Designing a minibinder for a sea urchin C2 domain-containing protein

The starting design is a 72-residue minibinder that lies with its second helix against a C2 domain-containing protein from Euechinoidea. All structures and outcomes here are computed, and none comes from a laboratory measurement.

The target, possibly one domain of the full protein: MITGNLGRLLISLAYLPSLERLSCVILRAKDVKCEKGTNVSSLETYVKVTLMCGVDKVKSRKTAIIRGTDNPVYTESLCFVVPMSYIDETSLVIQLTQHAQLKKDKILGQVILGPYIYTQGSAISHWGKMLARREAAKQWHNLYL

The starting binder: SRELRKKIAAQKKIIKKLMKKLEKAQDAKPKSKKGKKKQKARIKFLKAVLRINTRIFKELEDQLRALLKAAQ

A model of the two together, with the target as the first chain:
Amino acid sequence: MITGNLGRLLISLAYLPSLERLSCVILRAKDVKCEKGTNVSSLETYVKVTLMCGVDKVKSRKTAIIRGTDNPVYTESLCFVVPMSYIDETSLVIQLTQHAQLKKDKILGQVILGPYIYTQGSAISHWGKMLARREAAKQWHNLYL
Amino acid sequence: SRELRKKIAAQKKIIKKLMKKLEKAQDAKPKSKKGKKKQKARIKFLKAVLRINTRIFKELEDQLRALLKAAQ
């Protein structure tokens, strides 16, 4: 099995119901596994975050491209408008992506946060912690394909 | 090992729910071109969620096996 060693991503989540604002801060990644044949000195990555309502895509936002490292630091806040009536149907698809100039960009790893992933074997999940604390919650996540 | 067994059981329930949602999406019969594209996107998303949760389930099972082997 090759999955499970694709690196980790540090994410901060906050939801402010009065502002209907879901904030997803992409802080940094560690030990990113680039596509075979890519050396780290030429590696270009960004993180794409897609807001889902149920199983439907609503909106996507991307970080800037970070170059030359498999431990990129993004430190970029990606905000979404999410009404309180929809928060229980909301999920975020978070994809660490290798940028390529001559071919399609490639997803190097992803994590999905929200109600569909909320019960990943923990009563204290990042999504639930965000909702319960009313303040930003920061957590490392393993990346998967 | 009791904590791991609880996590594994919970993950199994999530995977069952996701499989049912995927089946429902696959069984839909949209008639418009727009509806068919939406169905394809929903299936793609549900397959990705299911794949990740299945991977997590296998990781938990591997942890339990390692724990039980170390206790021999």
């Amino acid at each position: 099995m090759i999955t499970g060693n694709l690196g980790r991503l540090l994410i901060s989540l906050a939801y402010l119901p009065s502002l209907e604002r879901l904030s997803c801060v992409i802080l940094r990644a560690k030990d990113v596994k680039c596509e075979k044949g890519t050396n780290v000195s030429s590696l270009e990555t960004y993180v794409k975050v897609t807001l889902m309502c149920g199983v439907d895509k609503v909106k996507s936002r991307k970080t800037a491209i970070i170059r030359g490292t498999d431990n990129p630091v993004y430190t970029e806040s990606l905000c979404f408008v999410v009404p309180m009536s929809y928060i229980d149907e909301t999920s975020l698809v978070i994809q660490l992506t290798q940028h390529a100039q001559l071919k399609k960009d490639k997803i190097l790893g992803q994590v999905i946060l929200g109600p569909y992933i909320y019960t990943q074997g923990s009563a204290i999940s990042h999504w639930g912690k965000m909702l319960a604390r009313r303040e930003a919650a920061k957590q490392w996540h393993n990346l998967y394909l | 090992s009791r904590e791991l067994r609880k996590k594994i059981a919970a993950q199994k329930k999530i995977i069952k729910k996701l499989m049912k949602k995927l089946e429902k999406a696959q069984d839909a019969k949209p008639k418009s071109k727009k509806g068919k594209k939406k169905q394809k996107a929903r299936i793609k998303f549900l397959k990705a969620v299911l794949r990740i949760n299945t991977r997590i389930f296998k990781e938990l099972e591997d942890q339990l096996r390692a724990l039980l082997k170390a206790a021999q």

At one end of the interface, binder R42 forms a salt bridge with target D56 and, like L46, rests on target V55. Binder F45 covers target M52, V55 and V93. Further along, binder V49 meets target I112, I52 meets Q110, I112 and Y144, and R51 lies against L145, hydrogen bonding to its backbone. Binder R55, I56 and E59 gather around target Y144, with I56 also reaching Q120.

Each step mutates the parent sequence, meaning the best binder so far.

1. True or false: L to N at position 18 changes predicted binding very little. True. In the binder's first helix, L18 has no lasting contact with the target, and N18 only grazes target Y116 and I117. The parent sequence stays.

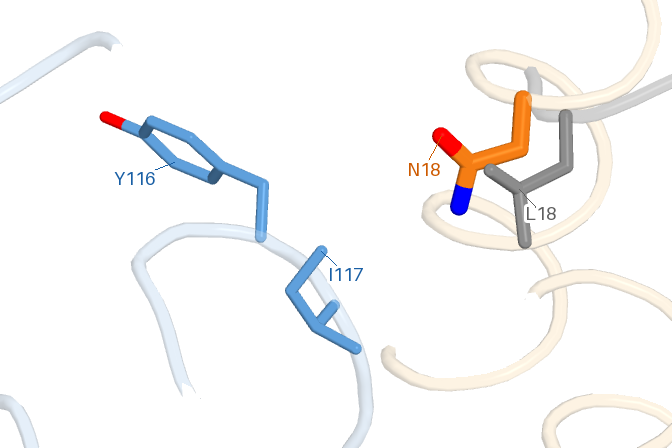
L to N at position 18 near target Y116 and I117, with the old side chain gray, the new one orange and target residues blue. These views use one predicted model apiece and draw its polar contacts as dashes; only those that persist from model to model count as bonds in the text.

2. What's the verdict on R to Q at position 51? Unfavourable, with weaker predicted binding. Glutamine keeps both the packing on target L145 and the hydrogen bond to its backbone, so the contacts don't explain the loss. R51 stays.

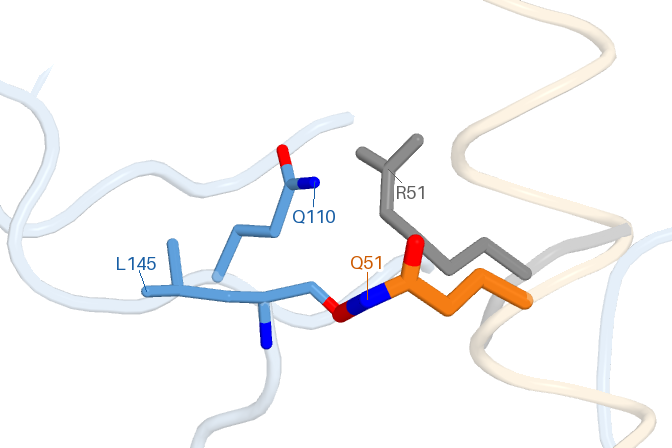
R to Q at position 51, with target Q110 and L145.

3. If the binder carried A to I at position 48, would its predicted binding get stronger? No, it would stay about the same. Despite its larger size, isoleucine only brushes target Q110 and I112, as alanine does, and it is not kept.

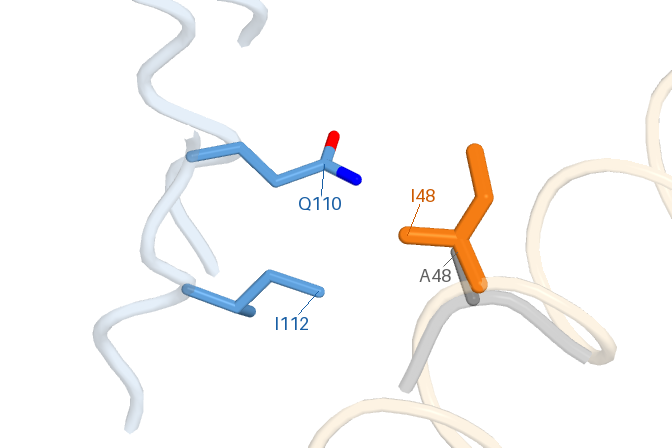
A to I at position 48, with target Q110 and I112.

4. True or false: K to L at position 21 makes little difference to modelled binding. True. This first-helix lysine just skims target Y116, and leucine finds no steady partner, so little is at stake. The parent sequence stands.

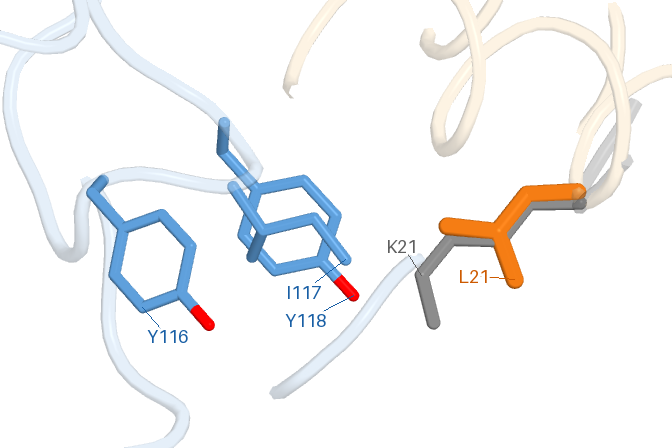
K to L at position 21, with target Y116, I117 and Y118.

5. What's the verdict on I to L at position 56? Very unfavourable, with much weaker predicted binding. I56 fits against target Q120 and Y144, whereas the leucine variant cannot be placed reliably on the target. The two residues differ only in branching, which suggests that shape matters here. I56 stays.

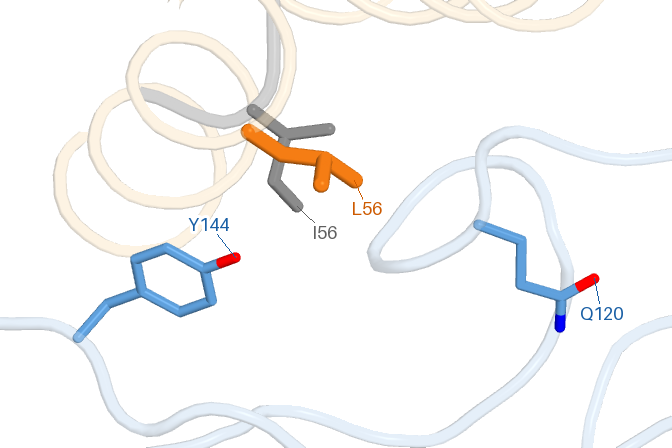
I to L at position 56, with target Q120 and Y144.

6. With A to G at position 48, would predicted binding get stronger? No, it would weaken instead. Alanine's light touch on target Q110 and I112 disappears, and binder R55 comes away from target Y144. Glycine may loosen the helix that carries the interface, and it is dropped.

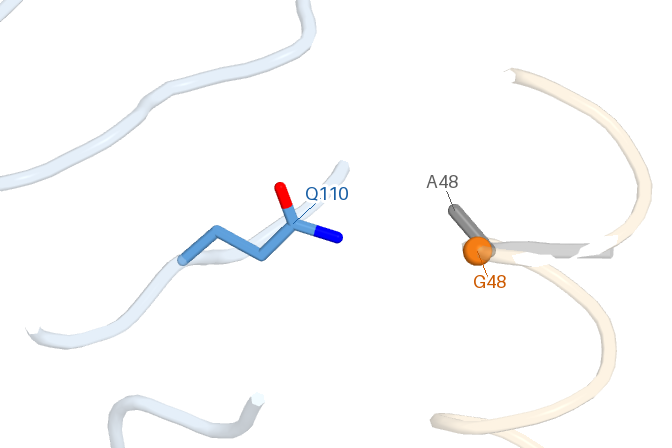
A to G at position 48, with target Q110.

7. True or false: A to V at position 25 hardly alters predicted binding. False; it improves. Neither residue holds a contact with the target, so any explanation is tentative, though valine might steady the binder's own fold. V25 joins the parent sequence.

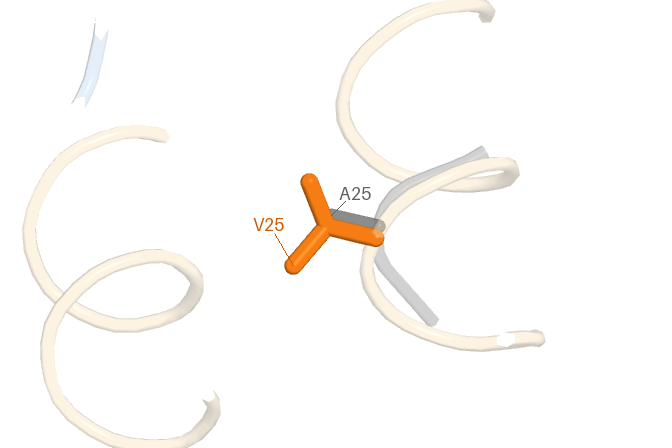
A to V at position 25, with no target residue close enough to draw.

8. What's the verdict on A to Y at position 10, K to R at position 38 and A to Y at position 48 together? Unfavourable, with weaker modelled binding. Y10 newly reaches target Y116 and I124, while position 38 still only grazes target D56. Y48 hydrogen bonds to target Q110 and presses on Q110, I112 and L145. But the binder shifts, and its F45, V49 and R51 lose their packing on target V93, I112 and L145 respectively. The added bulk may displace existing contacts, and all three mutations are dropped.

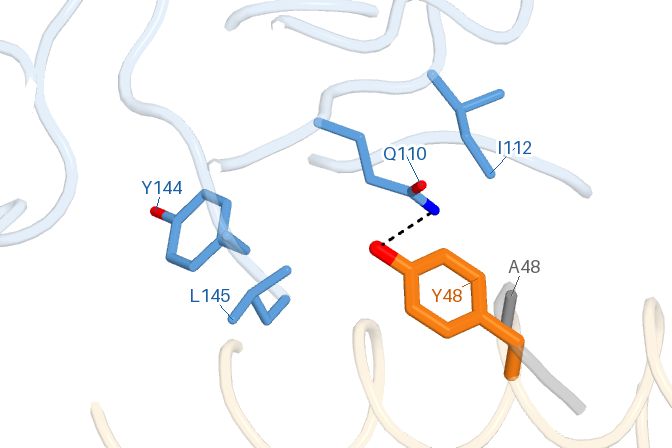
A to Y at position 48, with target Q110, I112, Y144 and L145.

9. If the binder carried F to Y at position 45, would predicted binding strengthen? No, it would weaken. Tyrosine still covers target M52, V55 and V93 and adds a hydrogen bond to S91. Bringing a hydroxyl into this greasy patch may cost more than the bond returns. F45 stays.

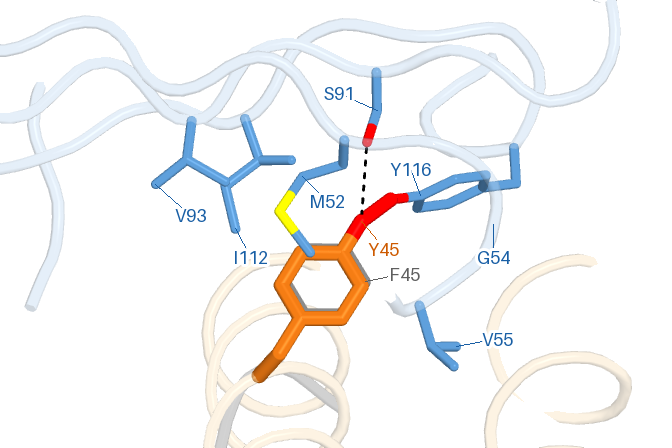
F to Y at position 45, with target residues including M52, V55, S91 and V93.

10. True or false: K to S at position 7, R to K at position 42 and R to F at position 51 together barely change predicted binding. False; it deteriorates sharply. Position 7 is out of contact either way, and K42 preserves the contact with target V55 and the salt bridge to D56. F51 loses hold of target L145, the most visible change, though its share of the damage is unknown. None is kept.

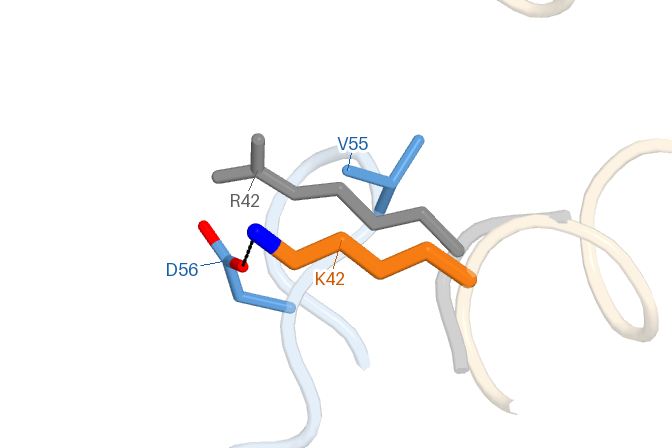
R to K at position 42, with target V55 and D56.

11. What's the verdict on Q to S at position 11, L to N at position 18 and A to I at position 48? Favourable: predicted binding improves. All three positions go from glancing to firm contact. S11 hydrogen bonds to target Q120, N18 bonds to the backbone of target I117 and leans on Y118, and I48 settles on target Q110 and I112. Binder I52 also gains target V111, while E59 loses its bond to target Y144. N18 and I48 were each neutral on the starting design, so the gain may depend on S11, on V25 or on the combination. All three enter the parent sequence.

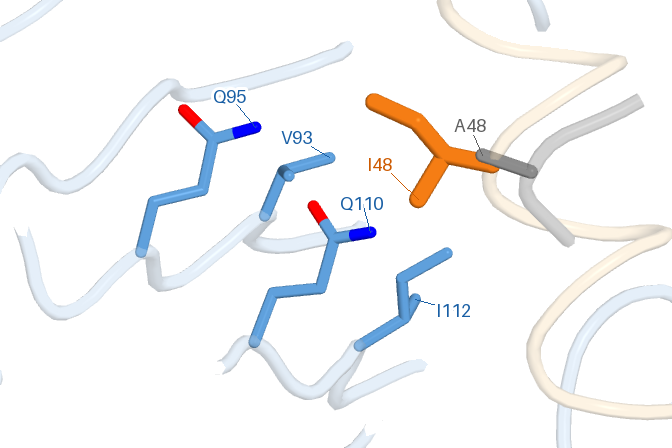
A to I at position 48, with target V93, Q95, Q110 and I112.

12. Would K to L at position 21, F to A at position 45 and I to L at position 48 strengthen predicted binding? No, it would weaken greatly. Position 21 trades light contact with target I117 and Y118 for light contact with V55. F45 spans target M52, V55, V93 and Y118, but alanine reaches only V55, and L48 merely brushes the Q110 and I112 that I48 packs against. Binder E59 regains target Y144, yet the thinner hydrophobic packing probably outweighs that. The set is dropped.

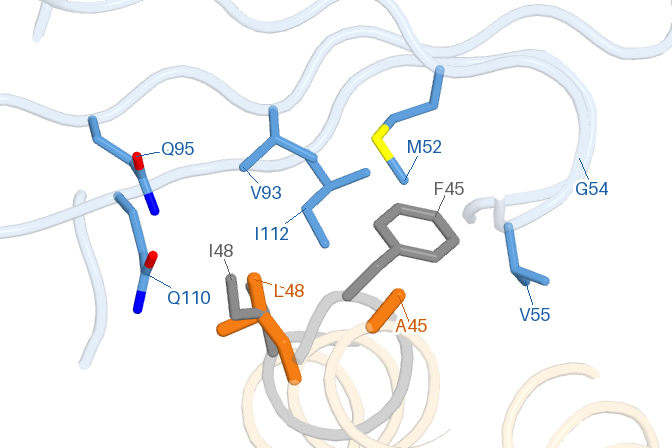
F to A at position 45 and I to L at position 48, with target residues including M52, V55, V93, Q110 and I112.

13. True or false: R to Q at position 51, on the present parent sequence, changes predicted binding very little. False; it improves. Here R51 rests on target L145 without a hydrogen bond. Q51 only skims target Q110 and L145, and binder E59 gains contact with target T3. The contacts offer no clear cause, but the contrast with step 2 shows that a mutation's effect can depend on the surrounding sequence. Q51 is carried forward.

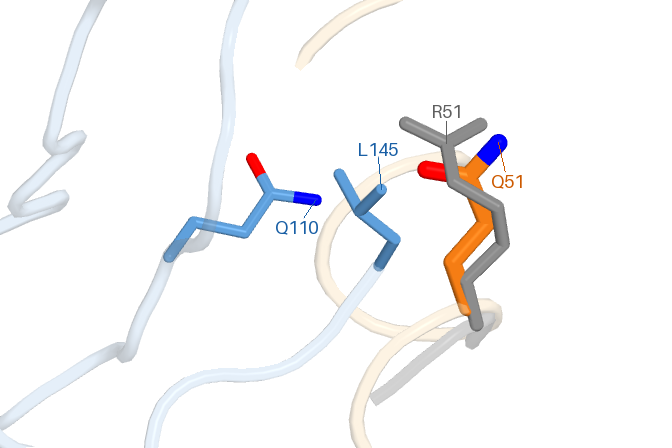
R to Q at position 51, with target Q110 and L145.

14. What's the verdict on I to H at position 14? Unfavourable, with weaker computed binding. I14 lies on target Y118, T119 and Q120. Histidine keeps these contacts and adds backbone hydrogen bonds to target Y116, I117 and T119, while binder N53 gains bonds to target Q120. However, binder N18 loses its packing on target Y118, and I48 on V93. The new bonds may not repay burying a polar ring and disturbing that packing. I14 stays.

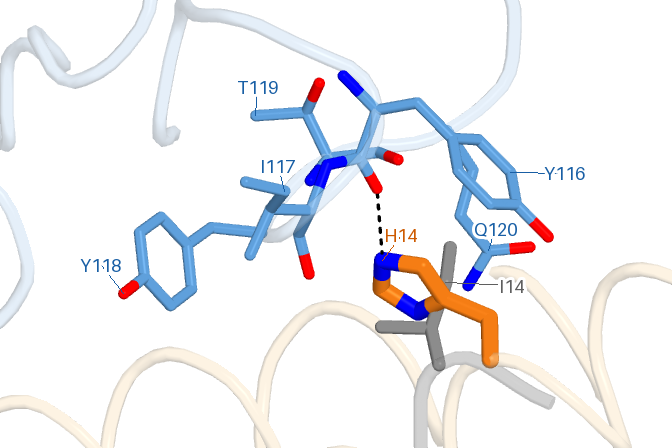
I to H at position 14, with target Y116 through Q120.

15. If the binder carried N to Q at position 18, K to R at position 21 and N to Y at position 53, would predicted binding get stronger? No, it would be far weaker. Q18 keeps asparagine's contacts, and R21 turns a light touch into a hydrogen bond with target Y118. Position 53 swaps a bond to the backbone of target Y118 for one to that of Q120, and packs against T119 and Q120. Three larger side chains may crowd this loop, though the contacts reveal no culprit. None is kept.

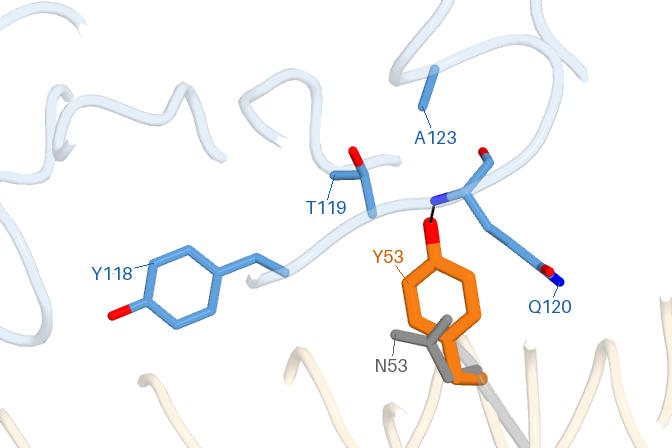
N to Y at position 53, with target Y118, T119, Q120 and A123.

16. True or false: K to H at position 38, E to M at position 59 and L to S at position 60 leave predicted binding much as it is. True. Positions 38 and 60 give up only faint contacts with target D56 and Q120. E59 rests on target T3 and bonds to the backbone of G4, whereas M59 lies on Y144. New contacts from binder A10, N53 and I56 to target Q120 may offset the losses. The parent sequence stands.

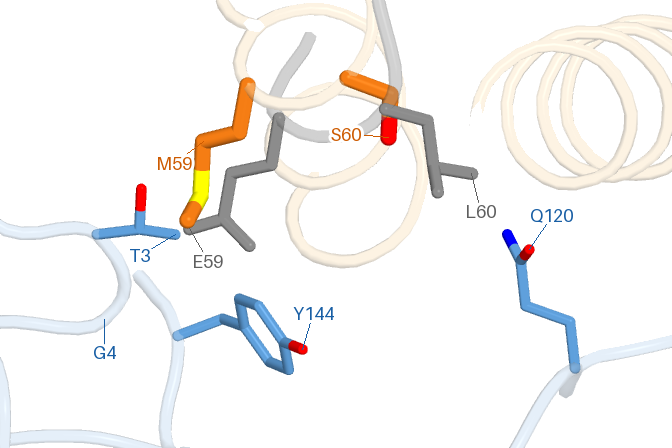
E to M at position 59 and L to S at position 60, with target T3, G4, Q120 and Y144.

17. What's the verdict on R to E at position 42, F to N at position 45 and E to R at position 59? Very unfavourable, with far weaker predicted binding. No dependable binding position emerges. In the parent's arrangement, E42 would face the like charge of target D56, N45 would put a polar group on the hydrophobic patch, and R59 would reverse the charge beside target T3 and G4. Any of these could contribute, and all are dropped.

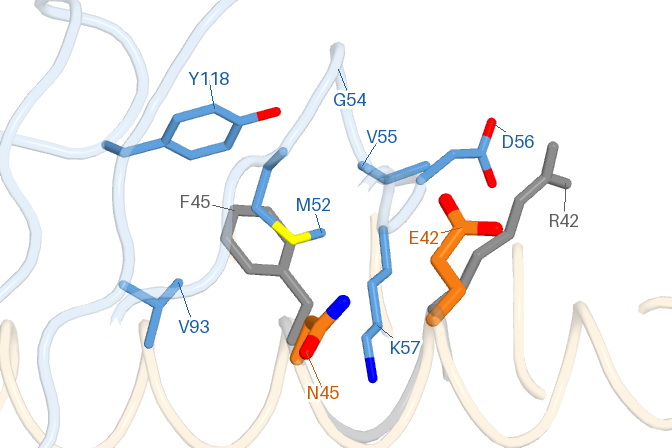
F to N at position 45 and R to E at position 42, laid onto the earlier pose, with target residues including M52, V55, D56 and V93.

18. Would E to Q at position 59 strengthen predicted binding? No, it would stay about the same. Glutamine leaves target T3 and G4 for Y144, much as methionine does in step 16, suggesting that either contact serves and the charge is dispensable. E59 stays.

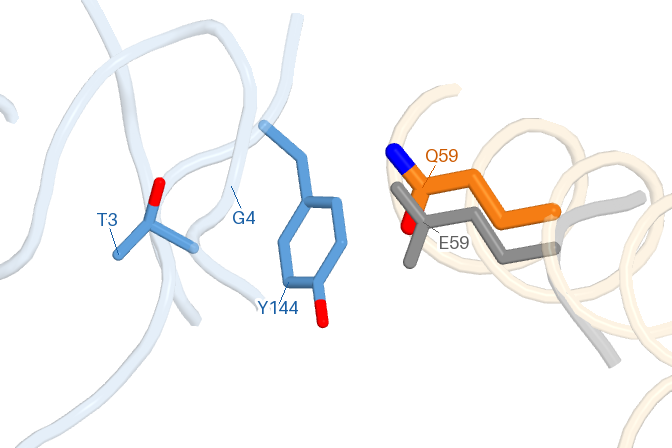
E to Q at position 59, with target T3, G4 and Y144.

19. True or false: F to D at position 45 has little effect on predicted binding. False; it deteriorates. The binder adopts a different pose, in which D45 contacts target L16 and L19, hydrogen bonds to S18 and forms a salt bridge with R133. A charged group is probably unwelcome on the patch that phenylalanine covers. F45 stays.

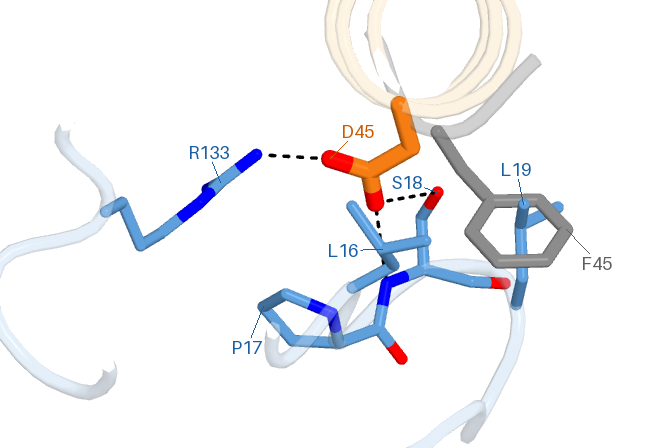
F to D at position 45, with the old binder laid onto the new pose and target L16, P17, S18, L19 and R133 drawn.

The best design is the one from step 13, carrying S11, N18, V25, I48 and Q51. It is predicted to bind far better than the start, with a confidently modelled interface.

Its sequence: SRELRKKIAASKKIIKKNMKKLEKVQDAKPKSKKGKKKQKARIKFLKIVLQINTRIFKELEDQLRALLKAAQ

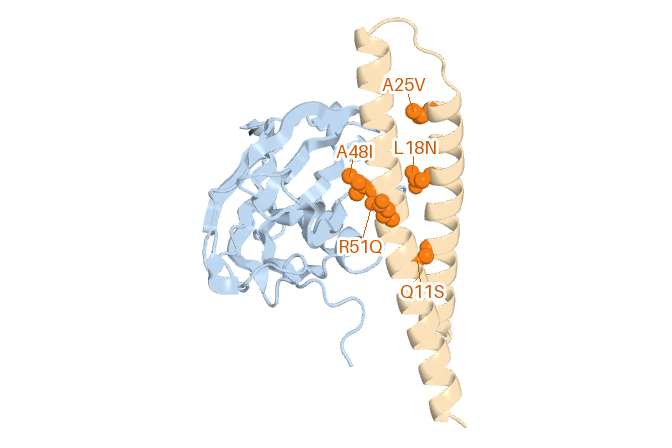
The final complex, with the target pale blue, the binder pale orange and side chains that differ from the start as orange spheres.

For this target, the predictions favour a hydrophobic stripe along the binder's second helix. It needs phenylalanine at 45, over target M52, V55, V93 and Y118, and isoleucine at 56, against target Y144. Binder L46, I48, V49 and I52 fill out the stripe across target V55, V93 and I112, while R42 pairs with target D56, although the separate worth of most of these is untested.

The predictions also favour engaging the target loop from I117 to Q120, with hydrophobic I14 and small hydrogen-bonding residues at binder positions 11, 18 and 53. Valine at 25 helps without touching the target, glutamine at 51 helps only in the later background, and position 59 tolerates change. They argue against polar groups at 14 and 45, glycine at 48, leucine at 56 and bulky combinations around the loop. An extra hydrogen bond is no guarantee of stronger predicted binding.